Mutating a minibinder against a Streptomyces NUDIX protein

The target was a NUDIX domain-containing protein from Streptomyces.

Target sequence: MNTVAVGASAGALVTDEQGRVLLVKPTYKAGWNFPGGRIDVGENPSAACARELREELGLELAVGELMVHAWVLLPDGRAHVYYVFDAGVLAAVRCEAIVLPVDELSEHRFMKPDDIGPDVLPAPACGLWQATLKARTTRRPCYIEEIDLRGER

Starting minibinder: MTRRERGAAELERLRRELVRLMRAAPRILERALGVDPGDVEPDFGWSPGDLRRNIRRARRAIRRARRR

Predicted starting complex, target first:
């Protein structure tokens, strides 16, 4: 019997009081991303999200409702599961308190939703963002059965 | 060397170290980390932080096994 083995990651939607979305820029690859990262052994997705927010932003944030669950086929054909959680609205003083691990993240930015396109968020993050917008509008989590990146470099 | 190139090189260095450890102690580390060497690829959602954390876990697991 052959069963699938998958990796998993959890990211967060964090907004400011103007409705702008917090994105971070990794030092090790092009483009921006949600704050977040890989789920470790022994964690559930929301616990991993909270840990990543502490590590990446230096903030203790309440991780709220699931917004997106997505099945991604990576360029090499392996599967990876992504979760996006609502982590709420960050008051201005807390936005000013963000501290990045500068060897991993070079900058952060609060961007207007209308400015976030594929040139800001490379795949699969752009698909996760579109699903996040849909989940906000419908007020229900969005399941993406497949984001297919096979053959991409 | 640009910042991005330096970041990518560091990611690859860490990836190779974790893979090396997993191949040196495969049974111990499959239990401790829940992954195998083939799953540690750049496009598989591994950041330098993830790799450093898992390298520390790997080294700790190997130390514990040697004390028994």
């Amino acid at each position: 019997m052959n069963t699938v083995a998958v990796g998993a990651s959890a990211g967060a939607l964090v907004t400011d009081e103007q409705g702008r979305v917090l994105l971070v820029k990794p030092t090790y690859k092009a483009g921006w991303n949600f704050p977040g990262g890989r789920i470790d052994v022994g964690e559930n997705p929301s616990a991993a999200c909270a840990r990543e927010l502490r590590e990446e932003l230096g903030l203790e944030l309440a991780v709220g409702e699931l917004m997106v669950h997505a099945w991604v086929l990576l360029p090499d054909g392996r599967a990876h599961v992504y979760y996006v959680f609502d982590a709420g609205v960050l008051a201005a003083v807390r936005c000013e308190a963000i501290v990045l691990p500068v060897d991993e993240l070079s900058e952060h930015r609060f961007m207007k939703p209308d400015d976030i396109g594929p040139d800001v968020l490379p795949a699969p993050a752009c698909g996760l963002w579109q699903a996040t917008l849909k989940a906000r509008t419908t007020r229900r989590p969005c399941y993406i059965e497949e984001i297919d990146l096979r053959g991409e470099r | 060397m640009t910042r991005r190139e330096r970041g990518a090189a560091e990611l690859e260095r860490l990836r190779r170290e974790l893979v090396r450890l997993m191949r040196a102690a495969p049974r111990i580390l499959e239990r401790a980390l829940g992954v195998d060497p083939g799953d540690v690829e750049p496009d598989f959602g591994w950041s330098p932080g993830d790799l450093r954390r898992n390298i520390r876990r790997a080294r700790r697991a190997i130390r514990r096994a040697r004390r028994r």

All structures and binding outcomes described here were predicted from models of the complex, and none was measured.

The first design combined the binder mutations D39E, P42N and G49S, and it ranked higher than the start. In helix 3, the longer E39 formed a salt bridge with target R38, whereas D39 had paired with target R78. Binder D36 took over R78, and binder D43 also paired with R38. N42 grazed target D76, where proline had made no steady contact, and S49 kept glycine's backbone hydrogen bond to target E104. Fuller pairing of the target's arginines may have helped, but no mutation was isolated. This design became the parent, the best so far and the basis for further mutation.

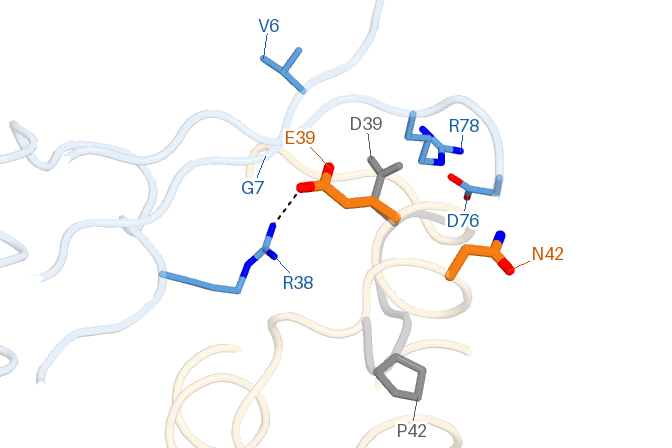
D39E and P42N are shown near target R38, D76 and R78, with old side chains in gray, new ones in orange and target residues in blue. Dashes in these pictures mark polar contacts in a single prediction; the discussion ignores those that don't recur across predictions.

G45D, in the binder loop between helices 3 and 4, was predicted to bind better. Glycine had only brushed target R38. Aspartate hydrogen-bonded to target S9, H80 and Y82, lay against Y82, and made a backbone hydrogen bond to R38. Its compact carboxylate probably suited this cluster of hydrogen-bond donors. The mutation was kept.

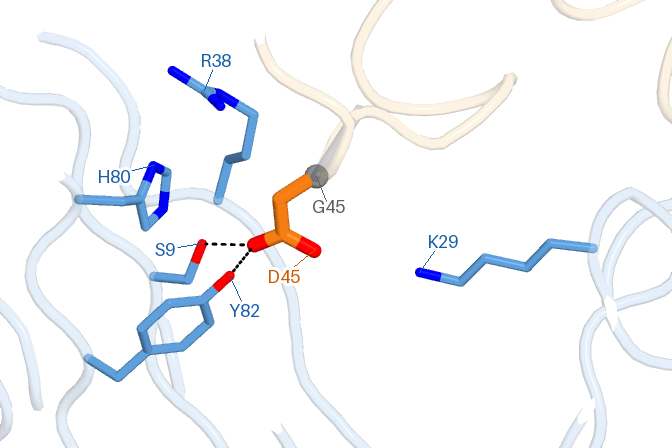
G45D is shown among target S9, R38, H80 and Y82.

D45Y, at the same position, came out behind in the prediction. The ring rested against target L74, H80, Y82 and P124 but gave up aspartate's hydrogen bonds. New bonds from binder N42 and F44 to target D76 and K29 apparently did not compensate, and D45 stayed.

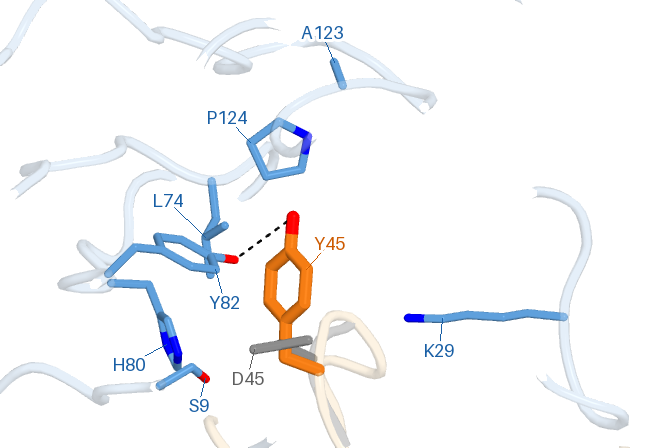
D45Y is shown with target L74, H80, Y82 and P124.

R4H, D43R and S47L together ranked far lower and were discarded. No reliable complex could be modeled. In the parent, binder R4 lay against target K29 and A30, binder S47 met target Y28, and binder D43 paired with target R38. Placing arginine beside arginine could have caused repulsion, although either other mutation might also have been responsible.

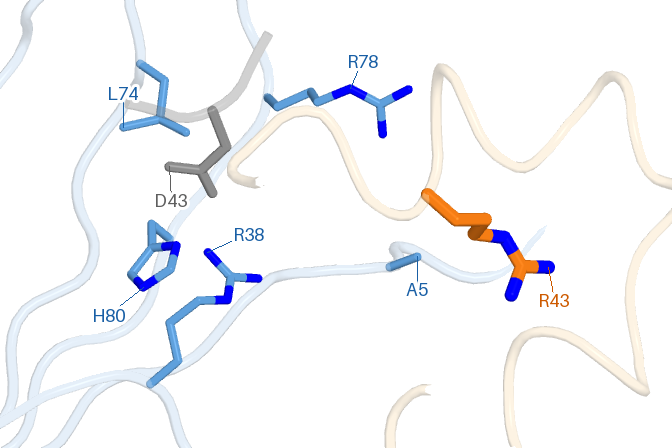
D43R is overlaid on the parent's pose near target R38, L74 and H80.

A design with E39D, S49A and R57K was predicted to bind worse and was dropped. The binder sat differently on the target. Its D39 still reached target R38, but A49 lost the hydrogen bonds that serine's backbone and side chain made to target E104 in the parent, and K57 lost a light touch on target D40 and V41. The missing hydroxyl was one plausible cause among several.

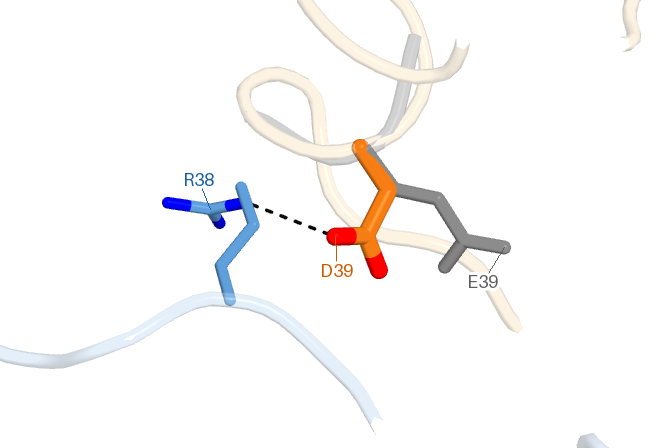
E39D is shown beside target R38, with the parent overlaid on the new pose.

Combining A32Q, R53E and R57K gave a large predicted loss, and the parent stood. The model could not place this binder with confidence. Binder A32 and R57 had made only glancing contacts, whereas R53, in helix 4, had formed salt bridges with target D40 and E55. Reversing its charge was therefore the leading suspect.

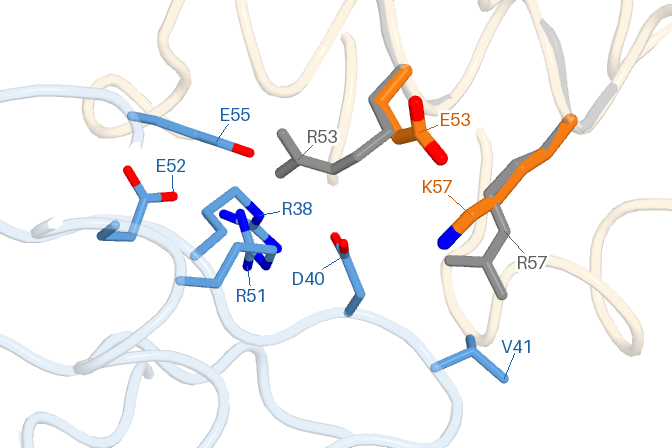
R53E and R57K are overlaid on the parent's pose near target D40, V41, E52 and E55.

E39R alone was predicted to be deleterious. Arginine hydrogen-bonded to the backbone of target A5 and A79 and lay against target V6 and R78. However, it gave up the salt bridge to target R38 and brought a positive charge close to R78, while binder D45 lost some of its contacts. Complementary charge seemed to matter more than the added bonds, and E39 was retained.

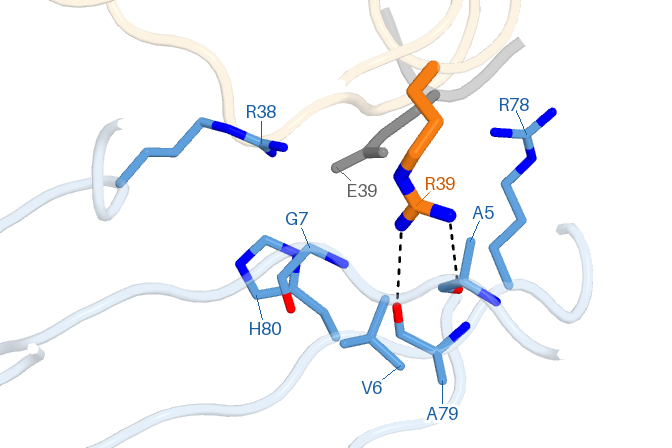
E39R is shown with target A5, V6, R38, R78 and A79.

L33F, in binder helix 2, ranked far lower and was rejected. Leucine and phenylalanine both merely grazed target V41, so the local contacts did not explain the result. The larger ring may have acted indirectly through the binder loop, where D43 left target L74, the backbone bond to target R38 passed from D45 to F44, and D45 paired with target K29.

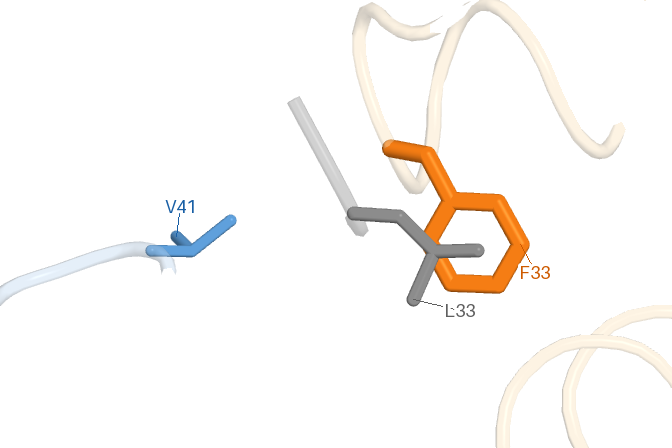
L33F is shown beside target V41.

With L33A, S49Y and D50L, the design came out far behind in the prediction and was set aside. It had no dependable binding pose. Tyrosine replaced the small serine that bonded to target E104, leucine replaced an aspartate lying against target R38, and alanine shortened a side chain that may have supported the binder's fold. These effects could not be separated.

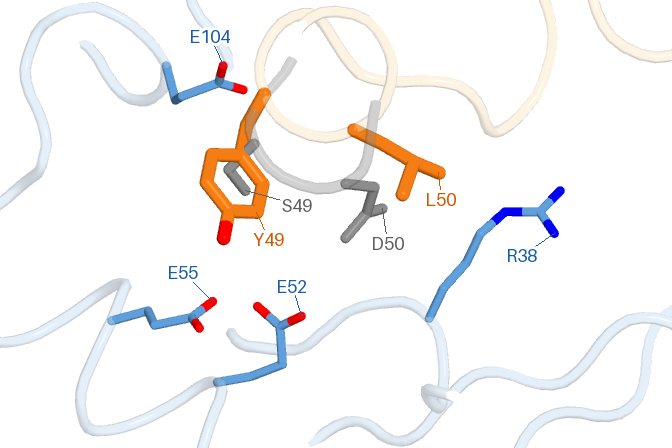
S49Y and D50L are shown near target R38, E52, E55 and E104.

R57H, in binder helix 4, brought a predicted loss and was not kept. Arginine had skimmed target D40 and V41, and histidine skimmed only D40. Such faint contacts explained little, though a long, positive side chain may be preferable near that aspartate.

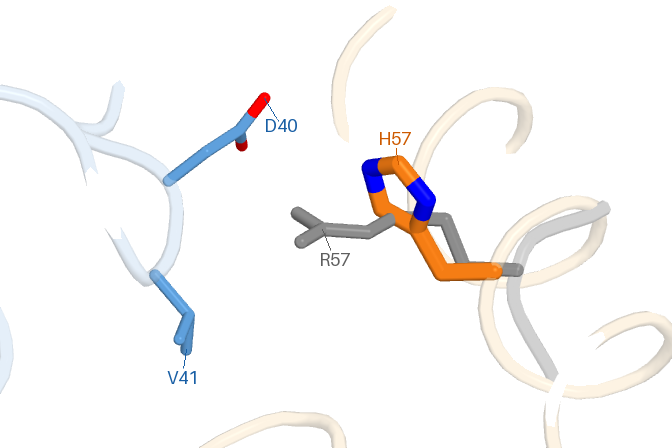
R57H is shown beside target D40 and V41.

R53H, one helical turn away, was predicted to bind far worse. The complex could no longer be modeled confidently. Histidine is shorter than arginine and mostly uncharged at neutral pH, so it probably could not replace the salt bridges to target D40 and E55. The binder kept R53.

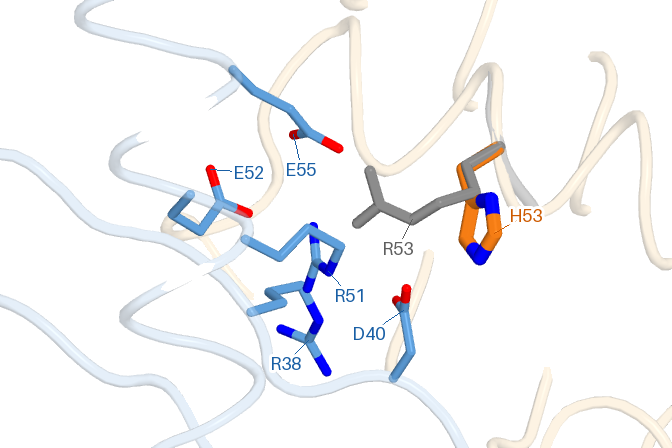
R53H is overlaid on the parent's pose near target D40, R51, E52 and E55.

The binder loop mutation F44P was predicted to be beneficial and was carried forward. Phenylalanine had touched target L74, P75, P124 and L149, while proline retained only L74, so added contact was not the explanation. Proline restricts the backbone and may have held the loop in a shape that presented the neighboring D45 to its partners.

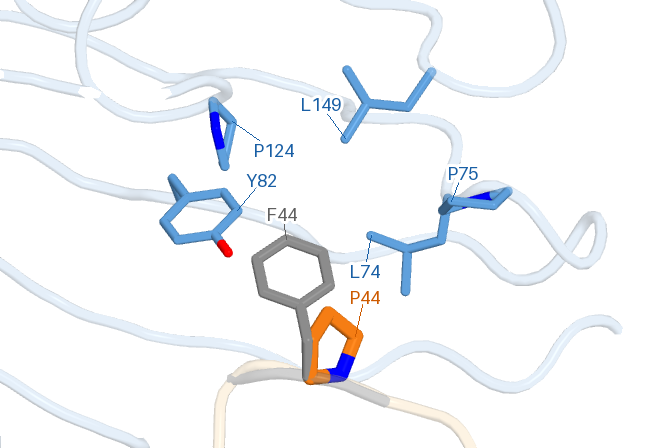
F44P is shown with target L74, P75, P124 and L149.

T2S, E10L and D43G together were predicted to be neutral, leaving the parent unchanged. Binder positions 2 and 10 had no steady target contact before or after. Glycine removed D43's salt bridge to target R38 and its contacts with target L74 and H80, and binder D45 lost its bonds to H80 and R38. Meanwhile, binder E39 gained a salt bridge to target R78 and binder P44 a backbone bond to R38, which may have compensated.

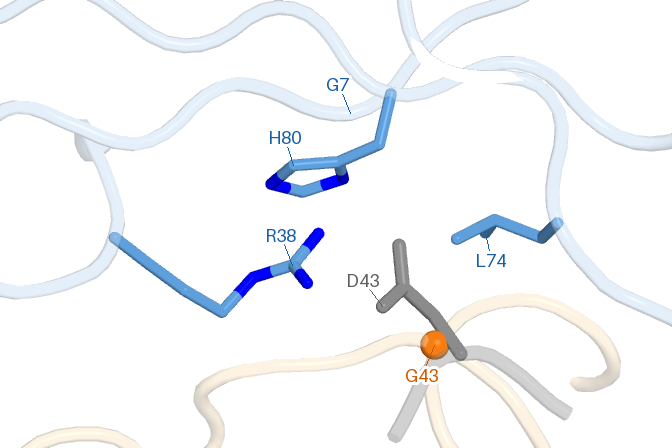
D43G is shown near target R38, L74 and H80.

R53E on its own ranked far lower and was discarded. It yielded no trustworthy pose. In the parent's arrangement, glutamate would have faced target D40, E52 and E55, turning attraction into repulsion. Together with R53H, this suggested that the acidic patch needed a positive partner, and that R53E could have been enough to account for the earlier triple mutant's loss.

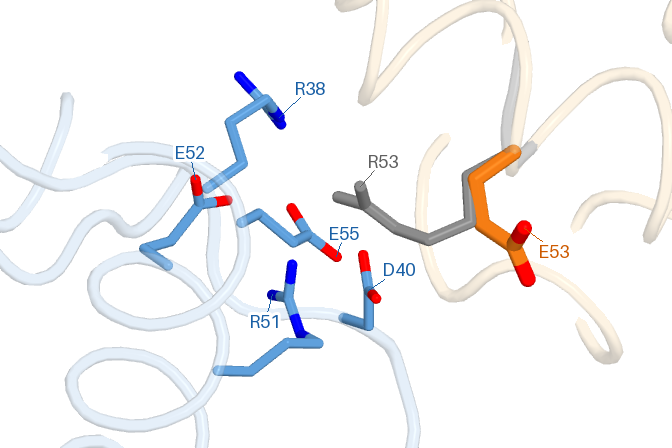
R53E is overlaid on the parent's pose near target D40, E52 and E55.

E12A, in binder helix 1, ranked about level with the parent and was not adopted. Neither side chain made steady contact with the target, consistent with a position outside the interface.

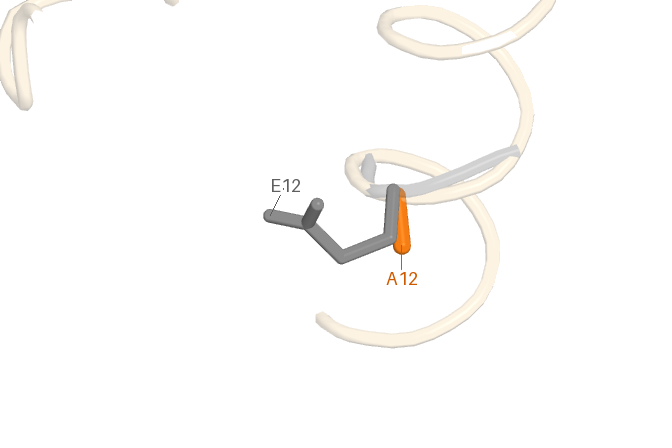
E12A is shown with no target residue close enough to draw.

A design carrying A8E, D50S and L51F came out ahead in the prediction and became the parent. Binder E8 settled against target Y28, which alanine had only brushed. Binder S50 stayed against target R38 while removing a negative charge near target E52. Binder position 51 had no steady target contact in either form, and binder R3 lost a hydrogen bond to the backbone of target V102. Better packing and reduced repulsion were both plausible, but no single mutation could be credited.

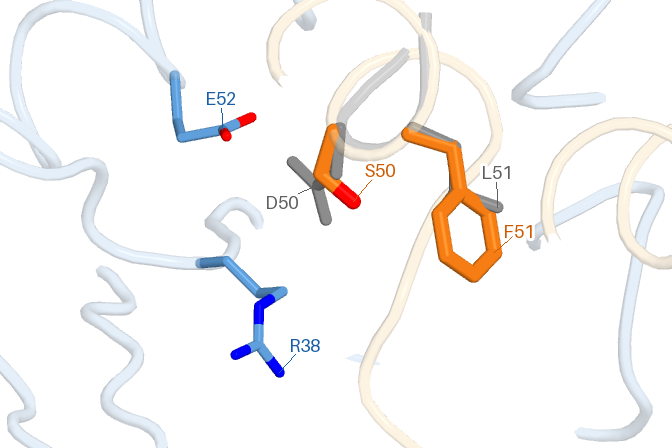
D50S and L51F are shown with target R38 and E52.

R16A, in binder helix 1, made essentially no difference to the prediction and was left out. Neither residue engaged the target. Binder R53 packed less closely against target D40 but kept its salt bridges.

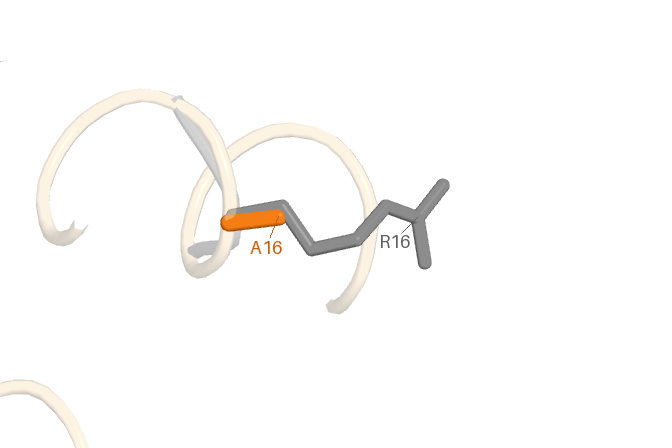
R16A is shown without target residues, as none lay near enough.

A32W, G38E and S50F produced a large predicted loss and were rejected. Binder W32 still only grazed target V41, binder E38 lost glycine's light contact with target R78, and binder F50 lay against target R38 as serine had. Although binder R52 gained a salt bridge to target D103, those from binder D36 and E39 to target R78 and R38 disappeared. The added bulk may have displaced this acidic stretch of the binder.

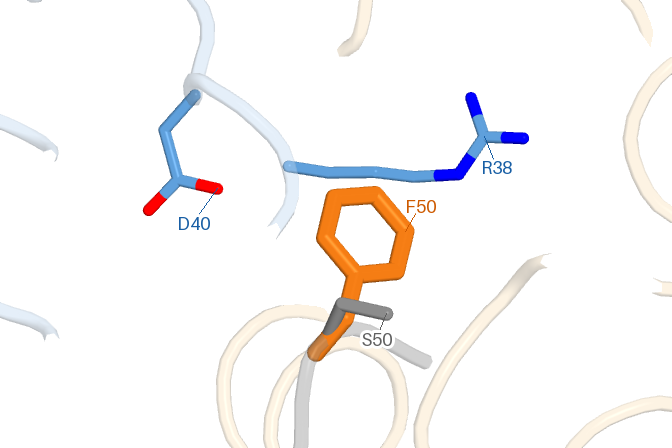
S50F is shown beside target R38 and D40.

P37I, D43G and R63A ranked about the same as the parent, which was retained. Binder positions 37 and 63 had no steady target contact before or after. Glycine at 43 was accompanied by the same rearrangement as before, with binder D45 losing bonds while E39 and P44 gained them. This again suggested that neighbors could cover for D43.

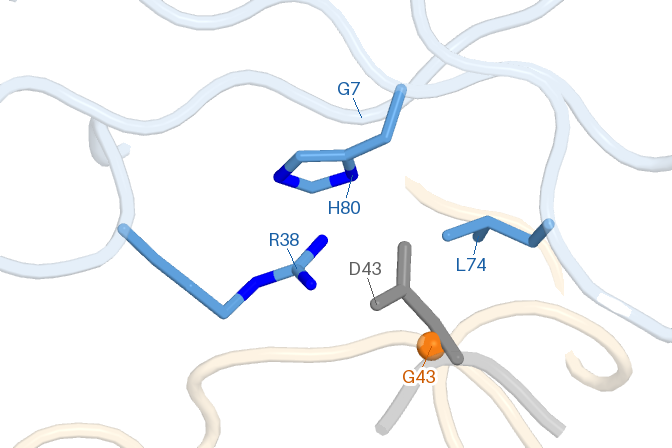
D43G is shown with target G7, R38, L74 and H80.

The best design overall carried A8E, D39E, P42N, F44P, G45D, G49S, D50S and L51F, and it ranked far higher than the start, with a confidently modeled interface.

Final minibinder: MTRRERGEAELERLRRELVRLMRAAPRILERALGVDPGEVENDPDWSPSSFRRNIRRARRAIRRARRR

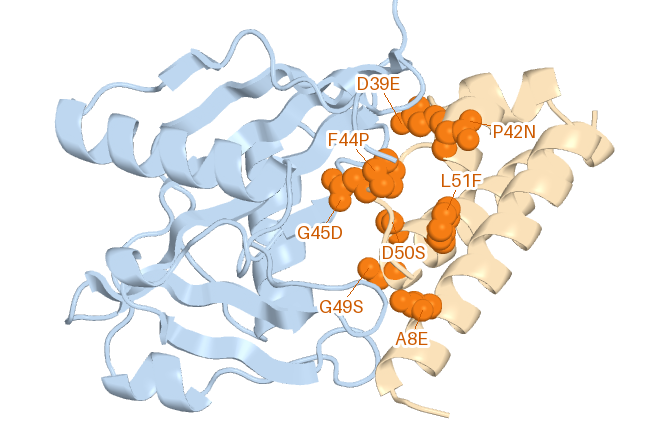
The final complex is shown with the target in pale blue, the binder in pale orange and side chains that differ from the start as orange spheres.

Against this target, the predictions favored a binder that matched each polar patch in turn. The clearest evidence, from single mutations, supported arginine at binder position 53 facing target D40, E52 and E55, aspartate at 45 bonding to target S9, H80 and Y82, and proline at 44 beside target L74. Arginine was also preferred to histidine at 57, and glutamate to arginine at 39, where binder E39 and D36 paired with target R38 and R78. Less direct evidence favored serines at 49 and 50, next to target E104 and R38, and a binder surface of E8, L11, S47 and P48 around target Y28.

The predictions tolerated the substitutions tried at binder positions 2, 10, 12, 16, 37, 43 and 63. They disfavored removing or reversing the positive charge at 53, trading the hydrogen bonds at 45 for aromatic packing, and placing phenylalanine at 33. Large side chains at 49 and 50 also looked best avoided, although they were tested only alongside other mutations.